The binder covers a largely helical surface of an HTH arsR-type domain-containing protein, where nonpolar side chains lie among polar and charged ones and a short loop borders the site.

The target sequence is: MASSPPTPPPSDPSGQYSFEGIDRVLHEKARLGILTSLLAHRDGLVFGTLRDLCTLTDGNLSRHLTTLQEAGLVEIWKGYKGRRPQTLVRLTTDGRKRFLEYLNLLESIVASALSVATPEQKAEPTPKERVGWSPA

The starting design, a 72-residue minibinder that meets the target with two helices, is: NKKKKKKIKKALKFFLKLLKALIKLLKKADDSDDPKNEKKRDAFPKLFAENFEDILEMLQELKKKKNSPAAQ

Here is the predicted structure of the unmutated complex.
């Protein structure tokens, strides 16, 4: 007895192809830039460096980090470099796992789309011939 | 049209290479501070984010062709 659907209908038609099976929090352009930057920098990035890499304003980055933190994807640490306060951001263990799963899924989707779009011989004969004949 | 489809395939192949390189780089963790890896750590996330929306549009375009192959 499901009183509401588990997935809302796509409000953006361009998103229906690649975002199924992953949190909606991950398919916003700025948050994807944040997550890929943090994934590439395992020890994390200080706020200013992350802002500059993602080309965001302070307020914009702060808002996205709050969303990502609430989703359990990032952790935020306050500290000091010398006398200067610093904010360090890095992926959580769960966030790293979930985002790598997203990247693998996206790779799979893109590879599948290329396989359909290339009737050329680049499509290797992966053995789908357990059935014993080839299509005409 | 053939030119547009060929351009889309080239873009998707580039993006696929970028994804594979990014995943490979990240799975290697901190395998020493090789300058090539440091440059990739900065460049690949930016390229990924900048191209992401275009790739989604290209995937939608290819899906439309699958939907009506004989209508052309």
């Amino acid at each position: 007895m499901a009183s509401s659907p588990p997935t809302p209908p796509p409000s953006d038609p361009s998103g229906q192809y690649s975002f199924e099976g992953i949190d909606r929090v991950l398919h916003e352009k700025a948050r994807l830039g944040i997550l890929t930057s943090l994934l590439a920098h395992r020890d994390g990035l200080v706020f200013g460096t992350l802002r500059d890499l993602c080309t965001l304003t302070d307020g914009n980055l702060s808002r996205h980090l709050t969303t990502l933190q609430e989703a359990g994807l990032v952790e935020i640490w306050k500290g000091y470099k010398g006398r200067r306060p610093q904010t360090l951001v890095r992926l959580t263990t769960d966030g790293r796992k979930r985002f790598l799963e997203y990247l693998n899924l996206l790779e799979s989707i893109v590879a599948s789309a290329l396989s359909v779009a290339t009737p050329e011989q680049k499509a290797e004969p992966t053995p789908k011939e357990r059935v014993g004949w080839s299509p005409a | 049209n053939k030119k547009k489809k060929k351009k889309i395939k080239k873009a998707l192949k580039f993006f696929l290479k970028l994804l594979k390189a990014l995943i490979k780089l990240l799975k290697k963790a901190d395998d020493s501070d090789d300058p090539k890896n440091e440059k990739k750590r900065d460049a690949f996330p930016k390229l990924f984010a900048e191209n992401f929306e275009d790739i989604l549009e290209m995937l939608q375009e290819l899906k439309k062709k699958k939907n009506s192959p004989a209508a052309q």

All structures and outcomes here are computed predictions, and none has been checked by experiment. Each trial modifies the running best, initially the starting design, and its edits carry forward only if they improve on it.

Trial 1 changes K to R at position 9, where the lysine of the binder's first helix rests against target L114. Performance in silico is essentially unchanged. The arginine keeps that contact and hydrogen-bonds to the backbone of target A117, an addition apparently worth little here.

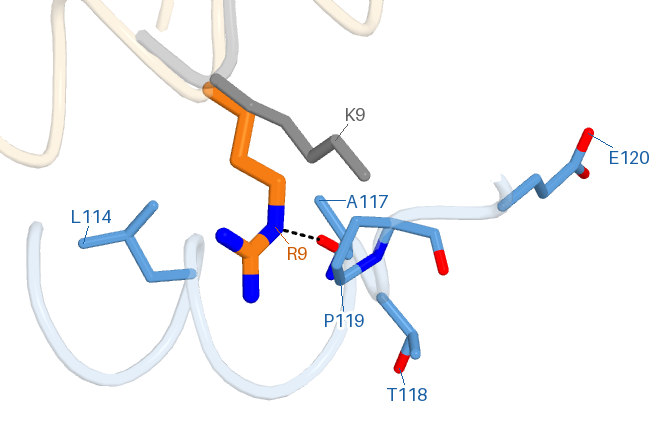
K to R at position 9 near target L114, A117 and T118, with the old side chain gray, the new one orange and target residues blue. In every panel, a dashed line is a polar contact in that particular model; a bond that most other predictions lack is treated as absent in the text.

Trial 2 changes L to G at position 26, where the leucine touches target L39, A40 and L100 and its backbone hydrogen-bonds to target R96. The variant outperforms the running best in silico and replaces it. Glycine keeps only the backbone bond, while binder R41 gains a backbone hydrogen bond to target H41. Removing bulk may let the neighboring structure settle more comfortably.

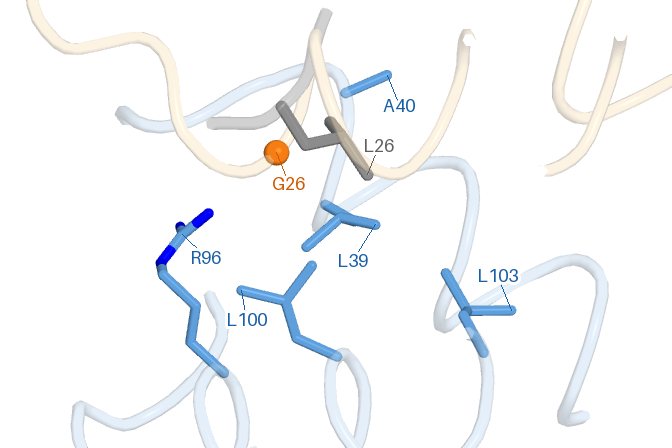
L to G at position 26, beside target L39, A40, R96 and L100.

Trial 3 combines D to N at position 42 with F to Y at position 48, both in the second helix. The aspartate hydrogen-bonds to target H41 and touches L53; the phenylalanine lies against target L32, T36, L103 and L106. The pair is expected to reduce affinity and is dropped. Asparagine preserves the aspartate's contacts, but tyrosine loses target L103 and L106. A hydroxyl may suit this nonpolar patch poorly, though the trial does not separate the edits.

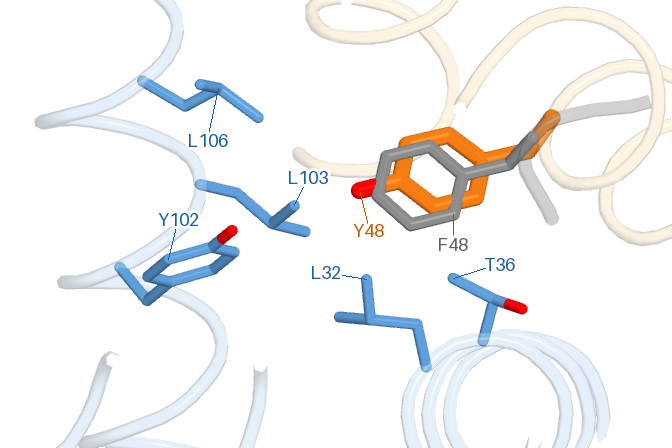
F to Y at position 48, with target L32, T36, L103 and L106.

Trial 4 changes I to R at position 23, which touches target L103 and N104. Predicted affinity holds level. Arginine adds a hydrogen bond to target N104, a salt bridge to E107 and contact with L100, but binder L16 and L19 lose target A111 and L103, respectively. The gains and losses plausibly cancel.

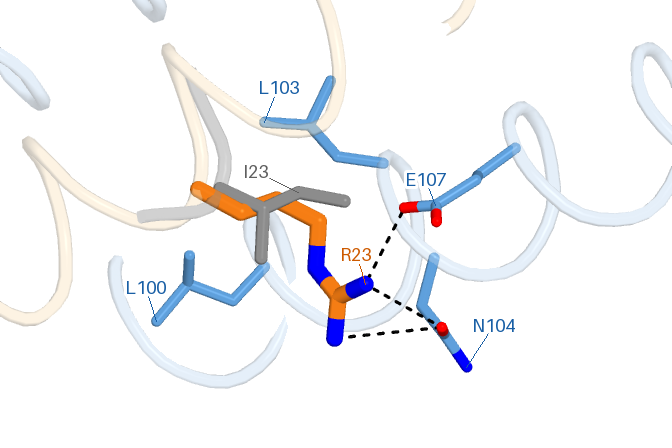
I to R at position 23, among target L100, L103, N104 and E107.

In trial 5, L to V at position 16 shortens a side chain lying against target E107, V110 and A111. The variant matches the running best in silico. Valine loses E107 but retains the two nonpolar partners, which may be all this position needs.

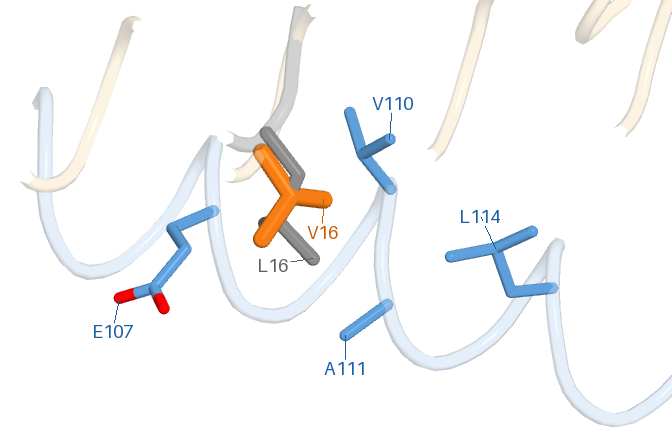
L to V at position 16, facing target E107, V110 and A111.

Trial 6 pairs P to A at position 45 with F to H at position 52. The proline touches target T36 and S37, and the phenylalanine target L32 and L106. Together the edits are expected to enhance affinity, and both carry forward. Alanine keeps T36, while histidine keeps L32 and hydrogen-bonds to target Y102. Elsewhere, binder K20 gains a salt bridge to target E107. Alanine generally suits a helix better than proline, and histidine combines a flat ring with a polar edge, so either could contribute.

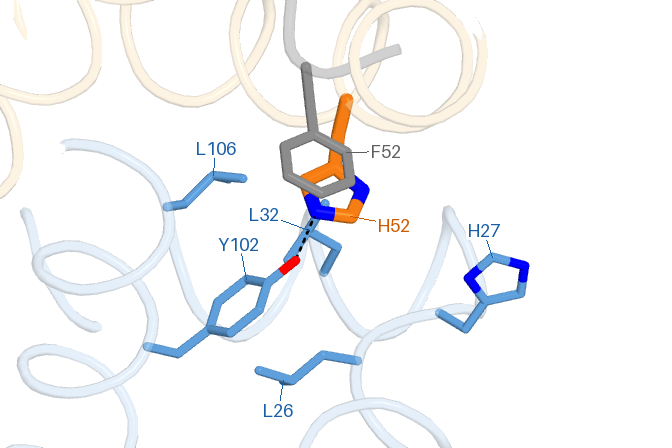
F to H at position 52, near target L32, Y102 and L106.

Trial 7 makes G to I at position 26 and R to Q at position 41. The glycine's backbone hydrogen-bonds to target R96, and the arginine bonds to the backbone of target A40. This design underperforms in silico and is set aside. Isoleucine touches target L39 and glutamine touches A40, but both hydrogen bonds disappear. The result fits the earlier preference for glycine over leucine, although losing the arginine could matter as much.

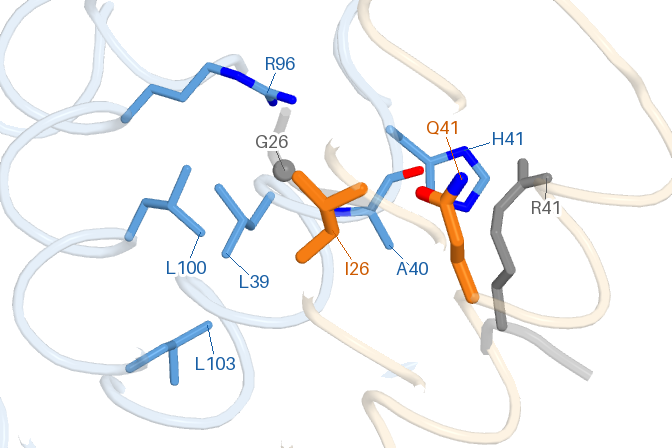
G to I at position 26 and R to Q at position 41, with target L39, A40, H41 and R96.

Trial 8 applies D to N at position 42 alone, where the aspartate hydrogen-bonds to target H41 and touches L53. The edit is expected to enhance affinity and joins the running best. Asparagine keeps both partners, and binder D33 takes over from D31 against target H41 and R42. A neutral amide may sit more easily beside this loop. In hindsight, tyrosine is the likelier liability in trial 3, although the background has changed.

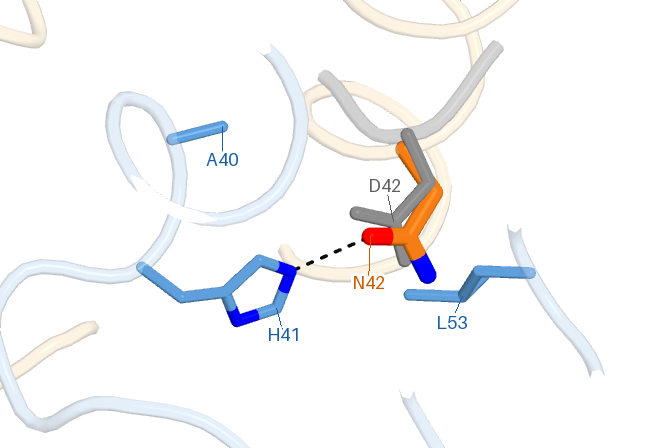
D to N at position 42, beside target A40, H41 and L53.

Trial 9 edits the binder's loop with K to A at position 28 and D to P at position 33. The lysine's backbone hydrogen-bonds to target R42; the aspartate touches target H41 and bonds to the backbone of R42 and D43. Expected affinity stays about the same. Alanine retains the backbone bond, while proline makes no lasting contact. Relief from the like charge of target D43 may offset the lost bonds.

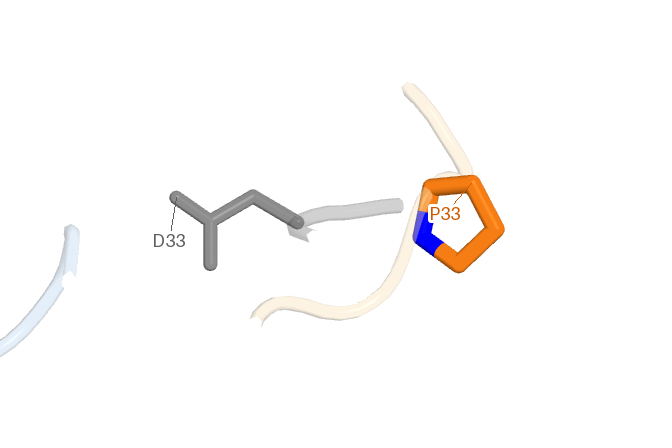
D to P at position 33, with the old binder overlaid on the new pose and no target residue near enough to draw.

Trial 10 brings together L to D at position 12 and F to Y at position 15. The leucine covers target V110 and L114, and the phenylalanine target L106. The variant underperforms in silico by a wide margin and is discarded. Aspartate keeps only L114, and tyrosine has no stable partner. Adding charge and polarity against a nonpolar stripe probably costs hydration without repaying it, but each edit's share is unknown.

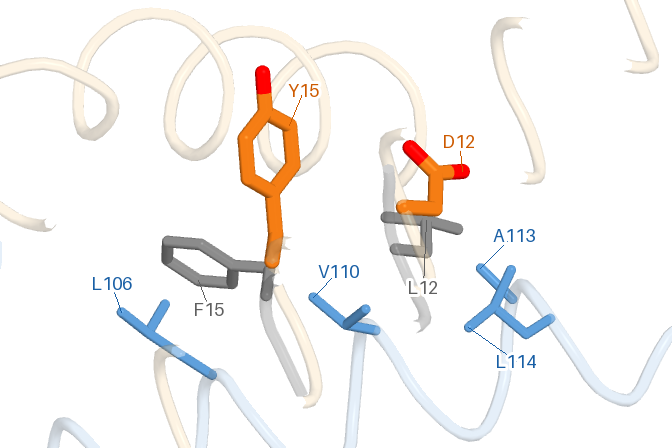
L to D at position 12 and F to Y at position 15, opposite target L106, V110 and L114.

Trial 11 makes K to P at position 20 and H to M at position 52. The lysine forms a salt bridge with target E107; the histidine touches target L32 and hydrogen-bonds to Y102. The edits are expected to reduce affinity sharply, and neither is kept. Proline only grazes E107, and methionine retains L32 alone. Either lost polar interaction could be responsible, as could strain from proline within a helix.

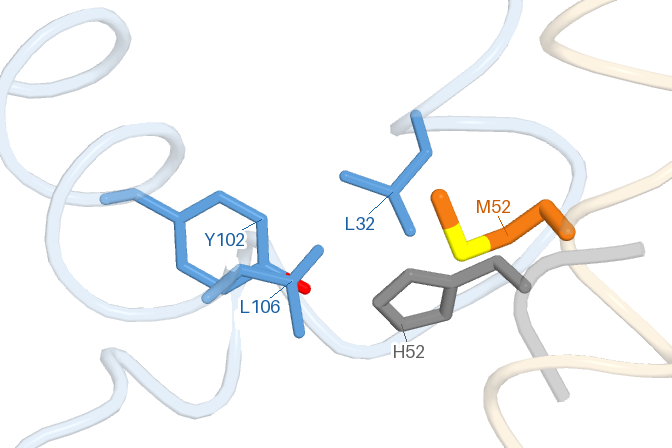
H to M at position 52, with target L32, Y102 and L106.

Trial 12 joins K to R at position 9 with A to V at position 49. The lysine rests on target L114, while the alanine just brushes target K29, L32 and G33. The combination outperforms the running best in silico and succeeds it. Arginine hydrogen-bonds to target T118 and the backbone of L114, and valine fits against target K29, L32, G33 and T36. Since arginine alone makes no clear difference in trial 1, fuller packing by valine is an attractive explanation, but the arginine's bonds differ here and may also count.

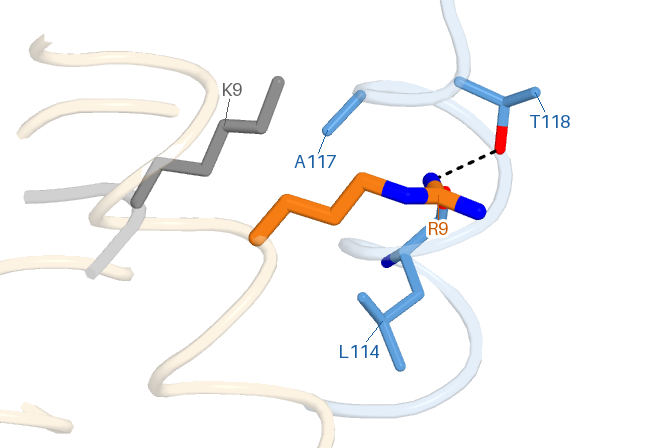
K to R at position 9, alongside target L114, A117 and T118.

Trial 13 changes K to R at position 6, which has no consistent contact with the target. The two designs perform alike in silico. Arginine finds no steady partner either, as might be expected outside the interface.

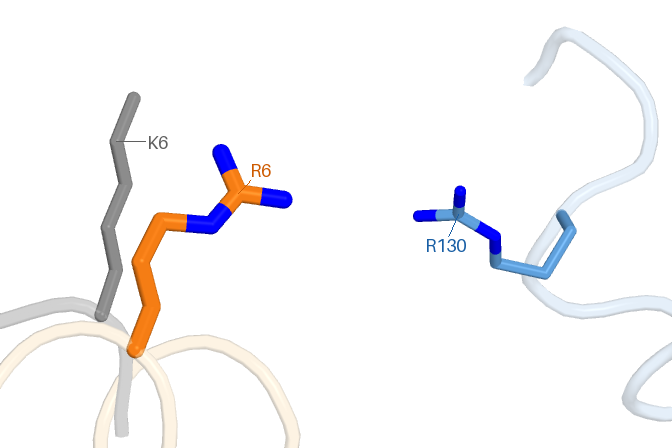
K to R at position 6, shown with target R130.

Trial 14 makes E to D at position 50, another residue without a regular target partner. No appreciable change in affinity is predicted. The aspartate skims target K29, probably too lightly for their opposite charges to matter.

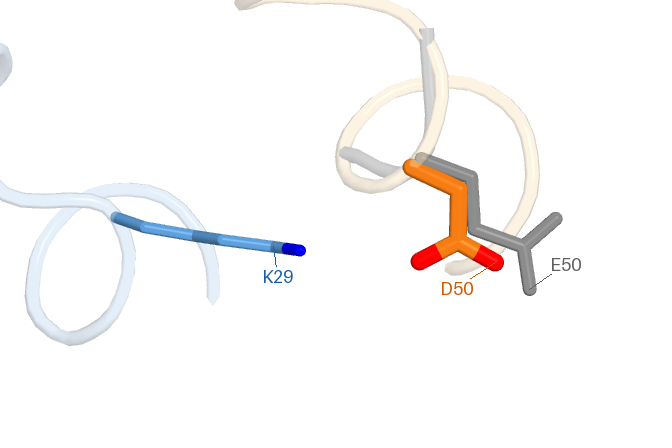
E to D at position 50, near target K29.

Trial 15 couples I to R at position 23 with S to D at position 32. The isoleucine now touches target L103, N104 and E107, and the serine grazes target R42 and D43. In silico the variant underperforms, so the running best stands. Arginine again bonds to N104 and E107 but loses L103, while the new aspartate makes no stable contact and binder D33 loses target H41 and R42. Given the even result in trial 4, extra negative charge near target D43 is a plausible cause, though it is not tested alone.

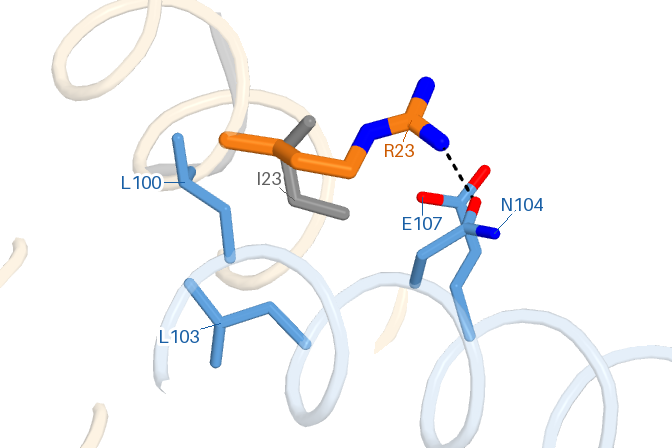
I to R at position 23, facing target L100, L103, N104 and E107.

Trial 16 combines K to A at position 28 with L to V at position 59. The lysine's backbone bonds to target R42, and the leucine lies on target I109 and V110. These edits are expected to reduce affinity and are left behind. Both new residues keep the old contacts, and valine even adds target A113, so the contacts do not explain the result.

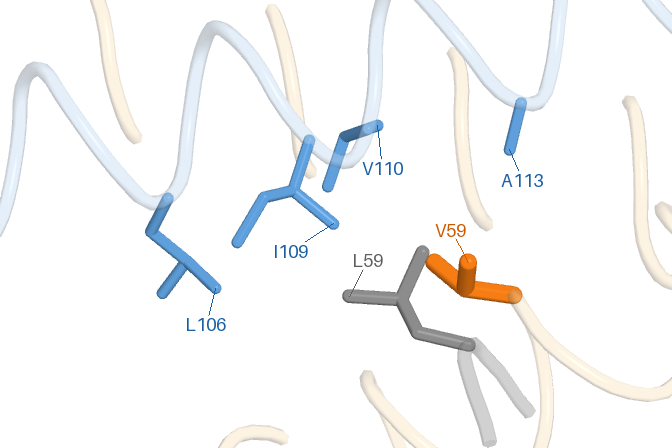
L to V at position 59, beside target I109, V110 and A113.

Trial 17 changes K to R at positions 6 and 20. The first lysine has no steady partner, and the second pairs with target E107. The variant draws level with the running best in silico and is not adopted. Binder R6 stays unengaged while R20 preserves the salt bridge, suggesting that either positive side chain serves.

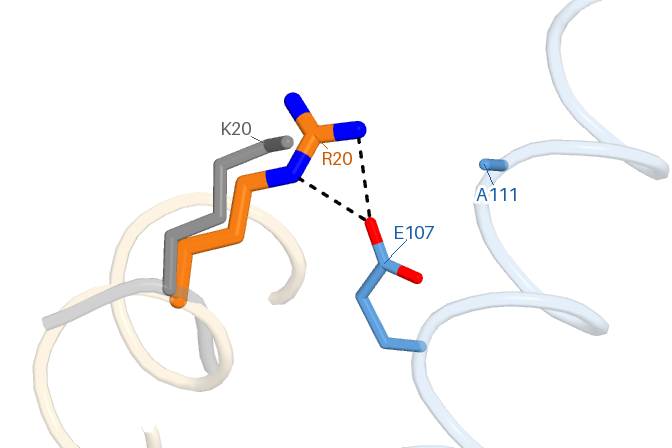
K to R at position 20, with target E107 and A111.

The best design overall comes from trial 12 and far outperforms the start in silico. It carries K to R at position 9, L to G at 26, D to N at 42, P to A at 45, A to V at 49 and F to H at 52.

Its sequence is: NKKKKKKIRKALKFFLKLLKALIKLGKKADDSDDPKNEKKRNAFAKLFVENHEDILEMLQELKKKKNSPAAQ

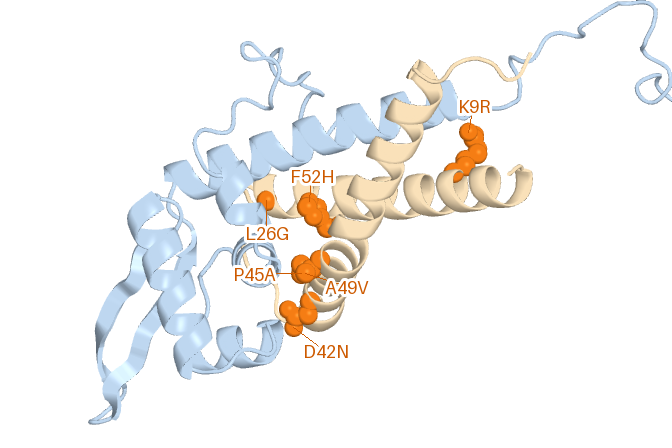
The whole final complex, with the target pale blue, the binder pale orange and the side chains that differ from the start as orange spheres.

Against this target, the predictions favor a nonpolar core with well-placed polar groups around it. Binder L12, F15, L16, L19 and I23 cover the target helix from L103 to L114, joined by binder L59, and valine is tolerated at position 16. Binder F48 and V49 supply hydrophobic bulk over target L32 and T36, with a small alanine at 45 alongside. Around this core, the favored designs have glycine at 26, a neutral amide at 42 for target H41, histidine at 52 for target Y102, a positive charge at 20 for target E107, and arginines at 9 and 41 that bond to the target backbone.

The predictions disfavor designs with added polarity at binder positions 12, 15 and 48, bulk at 26, proline at 20 with methionine at 52, an acid at 32 or a shorter side chain at 59, although most of these warnings rest on paired edits. They offer little reward for conservative swaps outside the interface, or for new polar bonds that come at the expense of nonpolar packing.